# Antibody Fv variants against ribosomal protein uL23

The target is archaeal uL23, a protein of the large ribosomal subunit.

Target sequence: MPSIDEQLKARRIILYPITSEKAMTLVERENTITFAVGMNASKMDIRKAVEILYSVKVEDVRTIITHKGYKKAYVRLAEGYSASDLAIRLGMI

Starting Fv: VH: QVQLVQSGAEVKKPGASVKVSCKASGYTLIYYATHWVRQAPGQGLEWMGWIRPEFGITNYAQKVQGRVTMTADTSTSTAYMDLRSLRSDDTAVYYCARLFFKTQEDVWGQGTTVTVSS VL: DIVMTQTPLSLSVTPGQPASISCKSSQSRYNSGVKFYLYWYLQKPGQPPQLLIYEVSNRDSGVPDRFSGSGSGTDFTLKISRVEAEDVGIYYCMQMLRGTATFGQGTKVEIK

Modelled complex:
């Protein structure tokens, strides 16, 4: 069980899910959820946060800093975990 | 076991507001969307919207946009649906639900009857 | 705006006979390799709705195998191979699309 401190840190890292058409395509084609994340969050921070908050395993994390000044993370879930199920939990679909 | 328990029946006059509560047990409310669905007498199910408390975001059906507010109190594990400016056609049974769609984890509240009459 | 159209709106079935319910959507989510978020619910008298079929054809846990779902694009079907007394109620299809849920009008199933 993750500690309360670990959960609070994870919430500061994972800001909100992104629901653009590209993001929704990634959910369905690449088993990938797109999040806005904290600017100082490393890929490892993001992996741990997603795994703690949603009880999934993460295969891969890619990040970019957008022109709008926020950091975007593409989080691919490991085999056995469904991004579409998670997207439903998150209210993205 | 996972359970949603709603507040009791309400009788309201047109122009009033109603706030229905939905207490969750057996799971952590903050991590799931809570949906609200209503059903007028003799009619089908109508989706009203959802709240995702973790991110403080909501999505409302167009028909009720501007009149509904969905909130959650994670300290009491309770979601709320506040519907304002009530009309007679808001008379319905109101359900809260955690909809997960892939396992037996869909959970519905027992329903709350709201009657709007003059 | 998405409209979900069910046919028929009412069925009266002799026990042990099959039943079939059609659900048509005004819009489709389908792209190459993309799931359809189409669900079937049963609302028994005096009860909240309960999930039967998720994502077109998958039975929820505990749902008897006499229930089956099929379809793609905009056309979907729920079949009950042999209707039993416990199957009485109103059946709804529902589509999740762009963060919104849309229910069909419902199909009332009764025993003759």
């Amino acid at each position: 069980m993750p500690s309360i401190d670990e959960q609070l840190k994870a919430r500061r890292i994972i800001l909100y899910p992104i629901t653009s058409e590209k993001a929704m395509t990634l959910v369905e084609r690449e088993n990938t959820i797109t999040f806005a994340v904290g600017m100082n969050a490393s890929k490892m921070d993001i992996r741990k946060a997603v795994e703690i908050l949603y009880s999934v395993k993460v295969e891969d994390v890619r990040t970019i800093i957008t022109h709008k000044g926020y950091k975007k993370a593409y989080v691919r879930l490991a085999e056995g975990y469904s991004a579409s199920d998670l997207a439903i939990r998150l209210g993205m679909i | 076991q996972v359970q949603l328990v709603q507040s009791g029946a309400e009788v309201k006059k047109p122009g009033a507001s109603v706030k229905v509560s939905c207490k969750a047990s057996g799971y952590t409310l903050i991590y799931y969307a809570t949906h609200w669905v209503r059903q007028a007498p003799g009619q089908g199910l109508e989706w009203m919207g959802w709240i995702r408390p973790e991110f403080g975001i909501t999505n409302y059906a167009q028909k009720v946009q501007g009149r509904v507010t969905m909130t959650a109190d994670t300290s009491t594990s309770t979601a709320y649906m506040d519907l304002r400016s009530l009309r007679s056609d808001d008379t319905a049974v109101y359900y809260c639900a955690r909809l997960f769609f892939k396992t037996q984890e869909d959970v519905w509240g027992q329903g709350t009857t709201v009657t709007v009459s003059s | 705006d998405i409209v979900m159209t069910q046919t028929p709106l009412s069925l009266s079935v002799t026990p042990g006979q099959p039943a079939s319910i059609s659900c048509k959507s005004s819009q489709s989510r389908y792209n190459s390799g993309v799931k359809f978020y189409l669900y079937w619910y049963l609302q028994k008298p005096g009860q909240p709705p309960q999930l039967l079929i998720y994502e077109v054809s998958n039975r929820d846990s505990g749902v008897p195998d006499r229930f089956s779902g099929s379809g793609s694009g905009t056309d979907f079907t729920l079949k009950i191979s042999r209707v039993e007394a416990e199957d009485v109620g109103i059946y709804y299809c529902m589509q999740m699309l762009r963060g919104t849920a849309t229910f069909g009008q419902g199909t009332k199933v009764e025993i003759k």

The site spans several helices, a strand carrying Leu15 to Pro17, and the C-terminal tail from Gly91 to Ile93. It mixes hydrophobic and charged side chains.

All structures and binding outcomes here come from computation, and none has been measured. Numbering is sequential along each chain. Binder residues are marked heavy-chain or light-chain, and all others belong to the target.

## 1. Light-chain V34E and Y37I

These edits add an acid to CDR-L1 and remove a ring. The starting design has no reliable pose, so its contacts are unknown. The predicted effect on binding is unfavorable. The variant cannot be placed either, leaving no structural explanation.

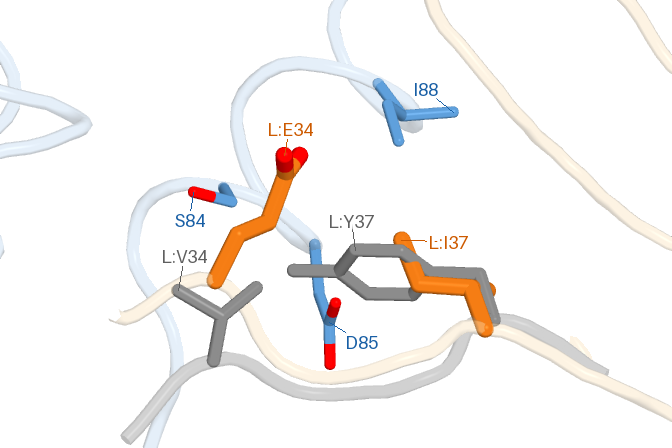
Light-chain V34E and Y37I near target Ser84, Asp85 and Ile88, with the old binder laid onto the new pose, old side chains gray, new ones orange and target residues blue. Here and below, any dashes link polar atoms that lie close in one sampled model; the discussion ignores those that don't recur across predictions.

## 2. Light-chain Y37F and R98W

The starting design loses a CDR-L1 hydroxyl and trades a CDR-L3 charge for a large ring. Its modelled grip loosens. The pose remains uncertain, and the start is still the best design so far.

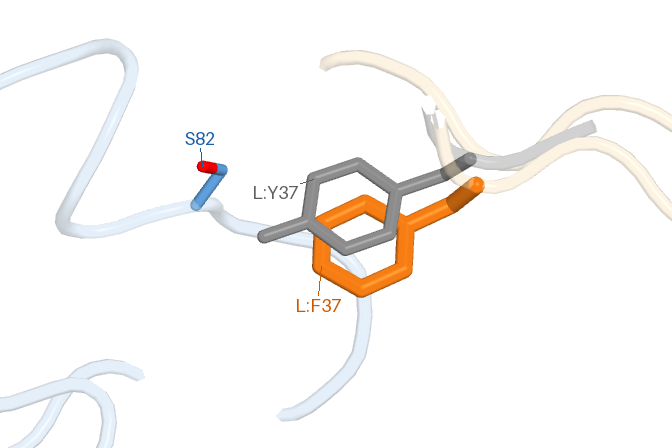
Light-chain Y37F near target Ser82, with the old binder laid onto the new pose.

## 3. Heavy-chain E54Q and light-chain S32N

Amides replace a CDR-H2 acid and a CDR-L1 serine, neither with known contacts. Predicted affinity goes up sharply, and both edits are carried forward.

A defined pose appears, in which heavy-chain Gln54 hydrogen-bonds to and rests against target Tyr54, while light-chain Asn32 only grazes target Arg29. That suggests the glutamine matters more, though this variant cannot separate the two.

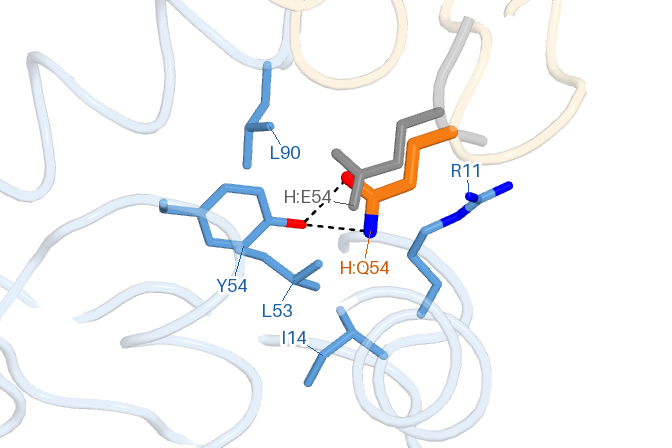
Heavy-chain E54Q among target Arg11, Ile14, Leu53, Tyr54 and Leu90.

## 4. Light-chain Y30F and M96W

Light-chain Tyr30 has no stable contact, whereas light-chain Met96 lies against Ile93. In the model, the edits seem to diminish affinity greatly, and the pose becomes unreliable. Tryptophan may be too bulky for the space a flexible methionine fills, but Y30F could contribute.

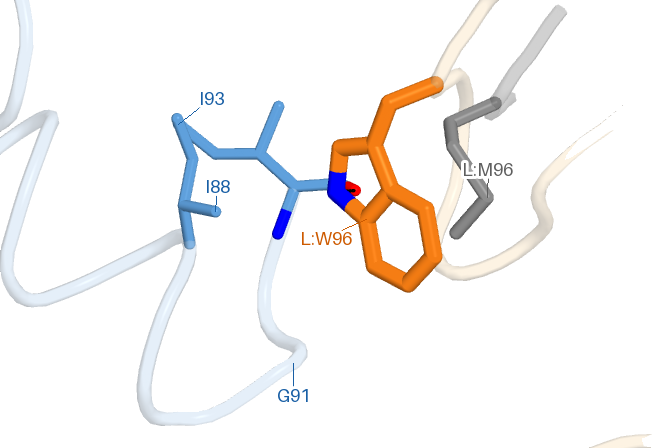
Light-chain M96W beside target Ile88, Gly91 and Ile93.

## 5. Light-chain N32W

Light-chain Asn32 makes only its glancing contact with target Arg29. The predicted effect of N32W is favorable, and the edit is kept. The tryptophan lies against Thr19 and Met24, probably burying nonpolar surface that the small amide cannot cover.

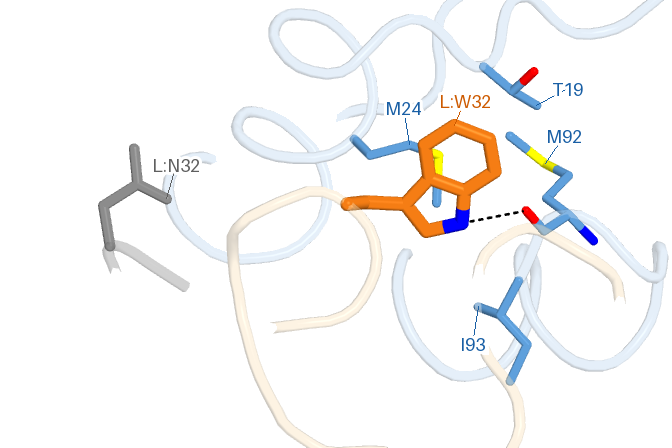
Light-chain N32W near target Thr19, Met24, Met92 and Ile93, with the old binder laid onto the new pose.

## 6. Heavy-chain F101S

This edit removes a CDR-H3 ring that contacts Ile88 and Ile93. The binder's predicted grip tightens, and the serine is kept.

Heavy-chain Ser101 still touches Ile88 and hydrogen-bonds to Asp85. That acid also gains bonds from the heavy-chain Lys102 and Thr103 backbones and the threonine's hydroxyl. A small residue probably lets the loop settle around Asp85, outweighing some lost packing and the lost salt bridge from heavy-chain Lys102.

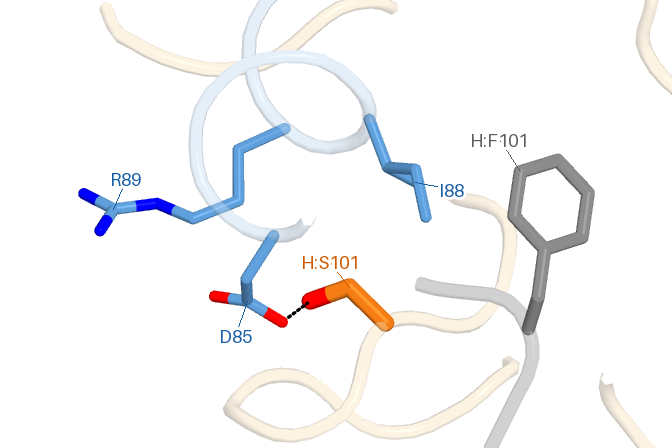
Heavy-chain F101S near target Asp85, Ile88 and Arg89, with the old binder laid onto the new pose.

## 7. Heavy-chain I30T and Y31F

In CDR-H1, heavy-chain Ile30 rests on Arg11, and heavy-chain Tyr31 contacts Leu53 and hydrogen-bonds to Gln7. Predicted affinity goes down. Phenylalanine keeps the Leu53 contact but has no hydroxyl for Gln7, and threonine hardly reaches Arg11. Either loss could be responsible.

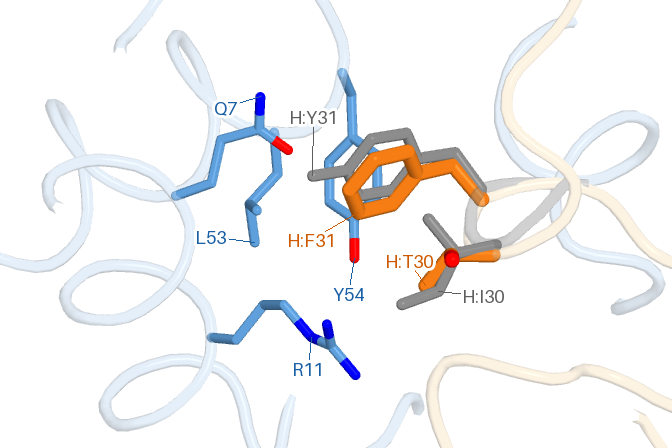
Heavy-chain I30T and Y31F with target Gln7, Arg11, Leu53 and Tyr54.

## 8. Heavy-chain S101R

Arginine replaces the serine that bonds to Asp85 and touches Ile88. The edit seems to diminish computed affinity severely. Despite its complementary charge, arginine finds no lasting partner, and the neighboring backbone bonds to Asp85 disappear. As with phenylalanine, bulk here probably keeps the loop from closing around the acid.

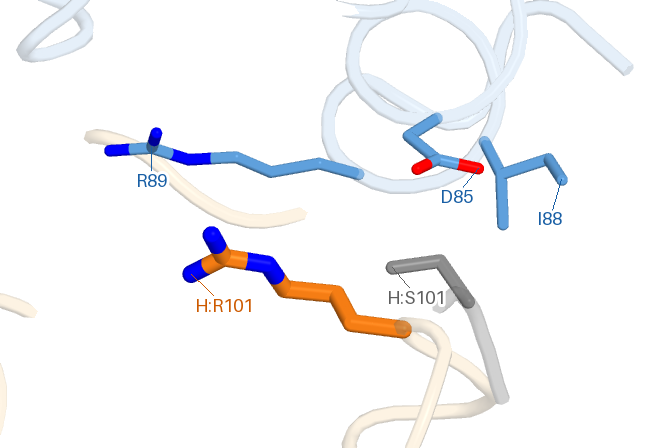
Heavy-chain S101R near target Asp85, Ile88 and Arg89.

## 9. Light-chain G99F

Light-chain Gly99 in CDR-L3 shares a backbone-to-backbone hydrogen bond with Ile93. The modelled effect of G99F is unfavorable. The ring reaches Thr19 and Met92, but that bond is lost, as are CDR-L1 backbone bonds to Glu28. Glycine may permit a close approach to the tail that added packing cannot replace.

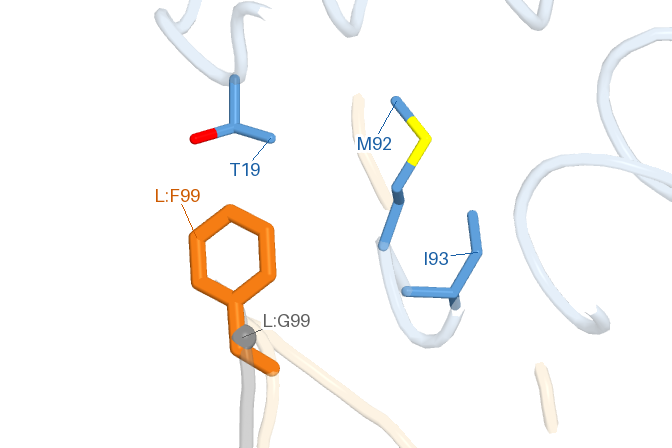
Light-chain G99F beside target Thr19, Met92 and Ile93.

## 10. Heavy-chain Q104G

The edit deletes a CDR-H3 side chain that lies against Arg89. The predicted grip loosens. Glycine makes no stable contact, and heavy-chain Lys102 and Thr103 lose hydrogen bonds to Asp85, suggesting that glutamine also supports the loop's shape.

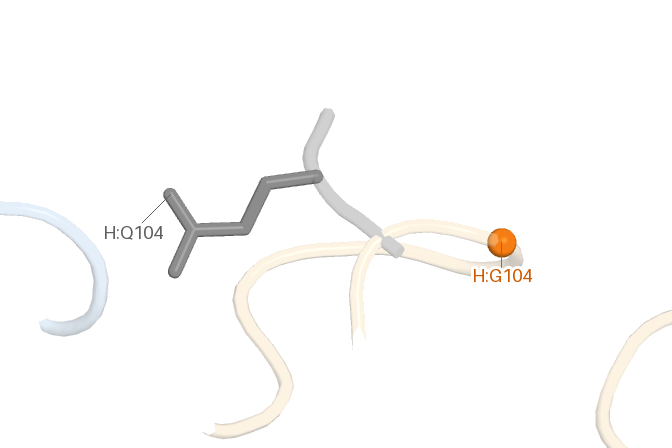
Heavy-chain Q104G, with the old binder laid onto the new pose and no target residue close enough to draw.

## 11. Heavy-chain Q54E

The starting glutamate replaces the glutamine that bonds to and rests against target Tyr54. Predicted affinity drops steeply, showing that this position matters on its own.

Glutamate keeps both interactions, so the local contacts do not explain the drop, although distant CDR-L1 backbone bonds to Glu28 are lost. One possibility is the cost of partly burying a charge near Ile14, Leu53 and Leu90.

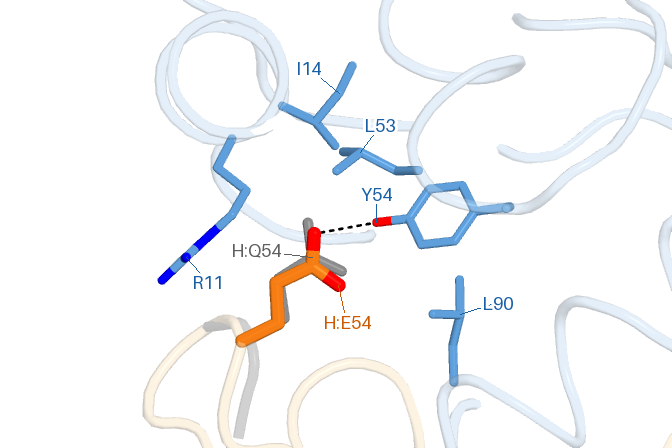
Heavy-chain Q54E among target Arg11, Ile14, Leu53, Tyr54 and Leu90.

## 12. Heavy-chain F100M

Heavy-chain Phe100 only brushes Ile88. F100M seems to diminish modelled affinity. Methionine brushes the same residue, so the contacts offer no reason, though the ring may brace CDR-H3 from within the antibody.

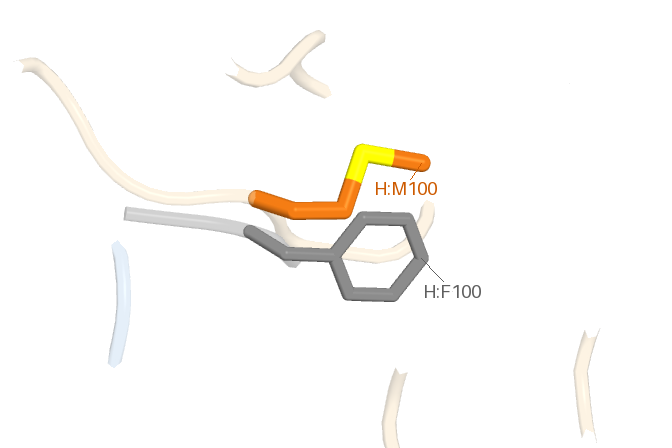
Heavy-chain F100M, with no target residue close enough to draw.

## 13. Heavy-chain R52I

Heavy-chain Arg52 in CDR-H2 lies across Leu90 and Gly91. The predicted effect of R52I is favorable, making this the best design so far.

Isoleucine keeps the Leu90 contact, heavy-chain Trp50 takes over at Gly91, and heavy-chain Phe55 reaches Ile14. Meanwhile, Glu28 trades its CDR-L1 backbone bonds for one from light-chain Tyr37. A compact, uncharged side chain probably lets the nearby rings fit this hydrophobic patch more closely.

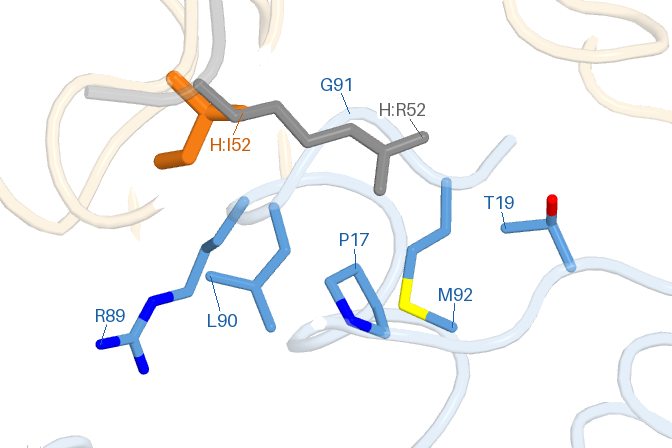
Heavy-chain R52I near target Pro17, Arg89, Leu90 and Gly91.

## 14. Heavy-chain Y31I and T103R

The binder loses a tyrosine that engages Gln7, Arg11 and Leu53, and a threonine that bonds to Asp85. Its expected grip weakens. Isoleucine contacts Leu53 and Tyr54 but cannot bond to Gln7. Arginine leaves Asp85 for Tyr81 and sits near the like charge of Arg89. Both edits plausibly carry a cost.

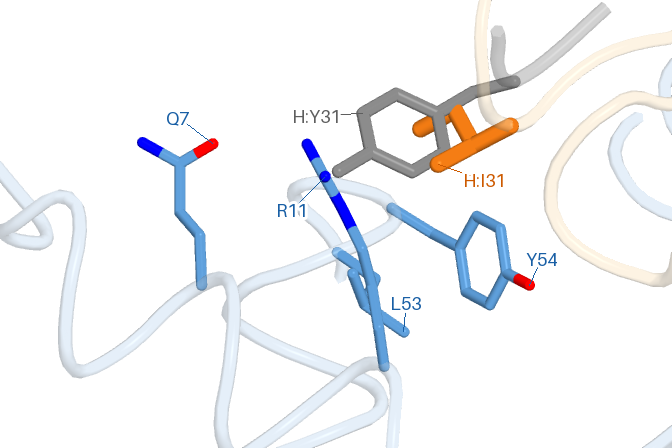
Heavy-chain Y31I with target Gln7, Arg11, Leu53 and Tyr54.

## 15. Heavy-chain Y32K and S101N

Heavy-chain Tyr32 rests on Arg89, while heavy-chain Ser101 engages Asp85 and Ile88. Predicted affinity falls sharply, and no dependable pose remains. Lysine might repel Arg89, or asparagine might crowd the loop at Asp85, but their effects cannot be separated.

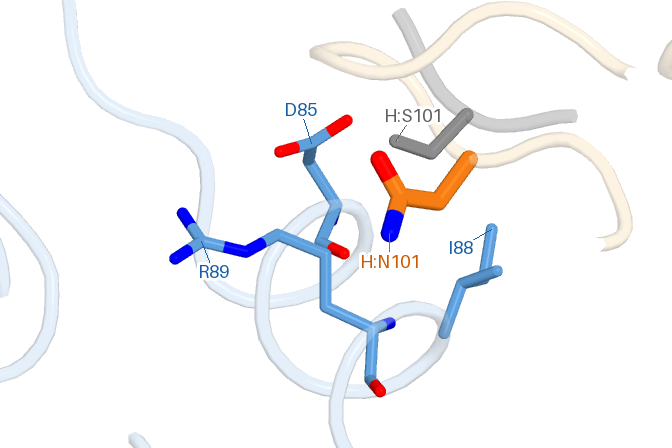
Heavy-chain S101N near target Asp85, Ile88 and Arg89, with the variant laid onto the earlier design's pose.

## 16. Heavy-chain F55V and light-chain N31H

Heavy-chain Phe55 covers Ile14, Leu15, Tyr16 and Pro17, while light-chain Asn31 skims Glu21 and Thr25. The pair seems to diminish predicted affinity greatly, leaving the pose uncertain. Losing the ring's broad contact is the likelier cause, though neither edit is tested alone.

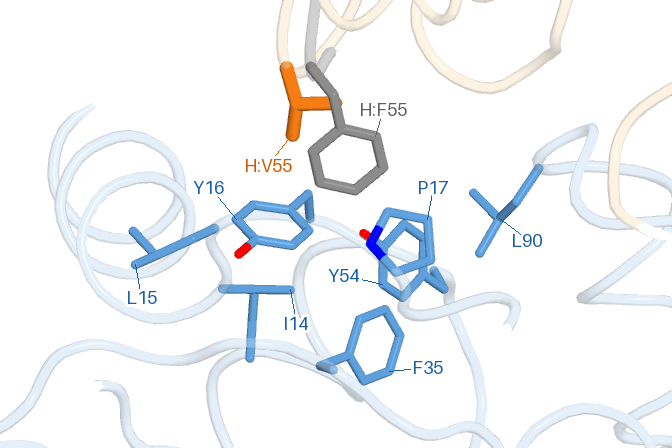
Heavy-chain F55V beside target Ile14, Leu15, Tyr16, Pro17 and Phe35.

## 17. Heavy-chain I30L

An isomer replaces the isoleucine resting on Arg11. The predicted effect is roughly neutral, and the edit is not kept. Leucine makes the same contact, suggesting that the exact branching matters little.

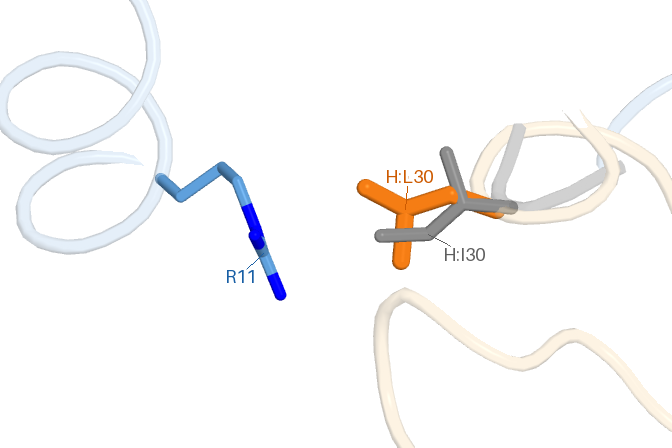
Heavy-chain I30L beside target Arg11.

## The best design

The best design overall is variant 13, which differs from the start by heavy-chain R52I, E54Q and F101S and light-chain S32W. It is predicted to bind far better than the start, with a confidently modelled interface.

Final Fv: VH: QVQLVQSGAEVKKPGASVKVSCKASGYTLIYYATHWVRQAPGQGLEWMGWIIPQFGITNYAQKVQGRVTMTADTSTSTAYMDLRSLRSDDTAVYYCARLFSKTQEDVWGQGTTVTVSS VL: DIVMTQTPLSLSVTPGQPASISCKSSQSRYNWGVKFYLYWYLQKPGQPPQLLIYEVSNRDSGVPDRFSGSGSGTDFTLKISRVEAEDVGIYYCMQMLRGTATFGQGTKVEIK

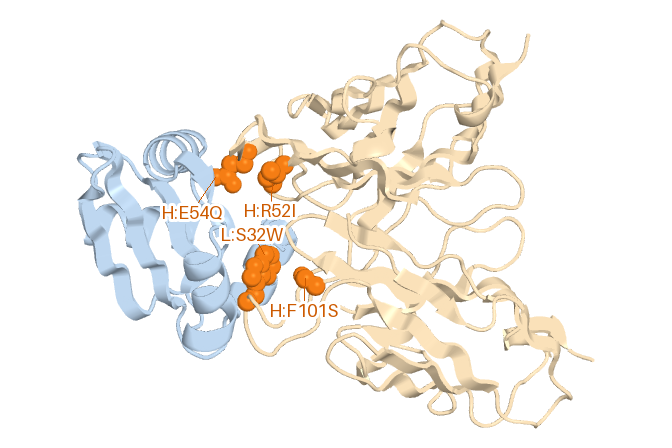
The whole final complex, with the target pale blue, the binder pale orange and side chains that differ from the start as orange spheres.

## What this target wants

On the hydrophobic patch formed by Ile14 to Pro17, Leu90 and Gly91, the predictions favor rings at heavy-chain 50 and 55 and a compact nonpolar residue at heavy-chain 52. Against target Tyr54, they strongly prefer neutral heavy-chain Gln54 to glutamate.

At Asp85, they favor hydrogen bonds from small heavy-chain Ser101, heavy-chain Thr103 and the loop backbone, perhaps braced by heavy-chain Phe100. Heavy-chain Tyr32 and Gln104 lie against Arg89, heavy-chain Tyr31 offers a hydroxyl to Gln7, and either isoleucine or leucine serves at heavy-chain 30.

Elsewhere, the favored design sets a large ring, light-chain Trp32, against Glu21 and Met24. Light-chain Tyr37 and Met96 cover Ile88 and Ile93, light-chain Arg29 pairs with Glu28, and light-chain Gly99 bonds to the tail's backbone.

The predictions argue against charge at heavy-chain 52 or 54 of the kinds tried, bulk at heavy-chain 101 or light-chain 99, and glycine at heavy-chain 104. With less certainty, paired edits also warn against positive charge near Arg89, a smaller residue at heavy-chain 55 and a larger one at light-chain 96.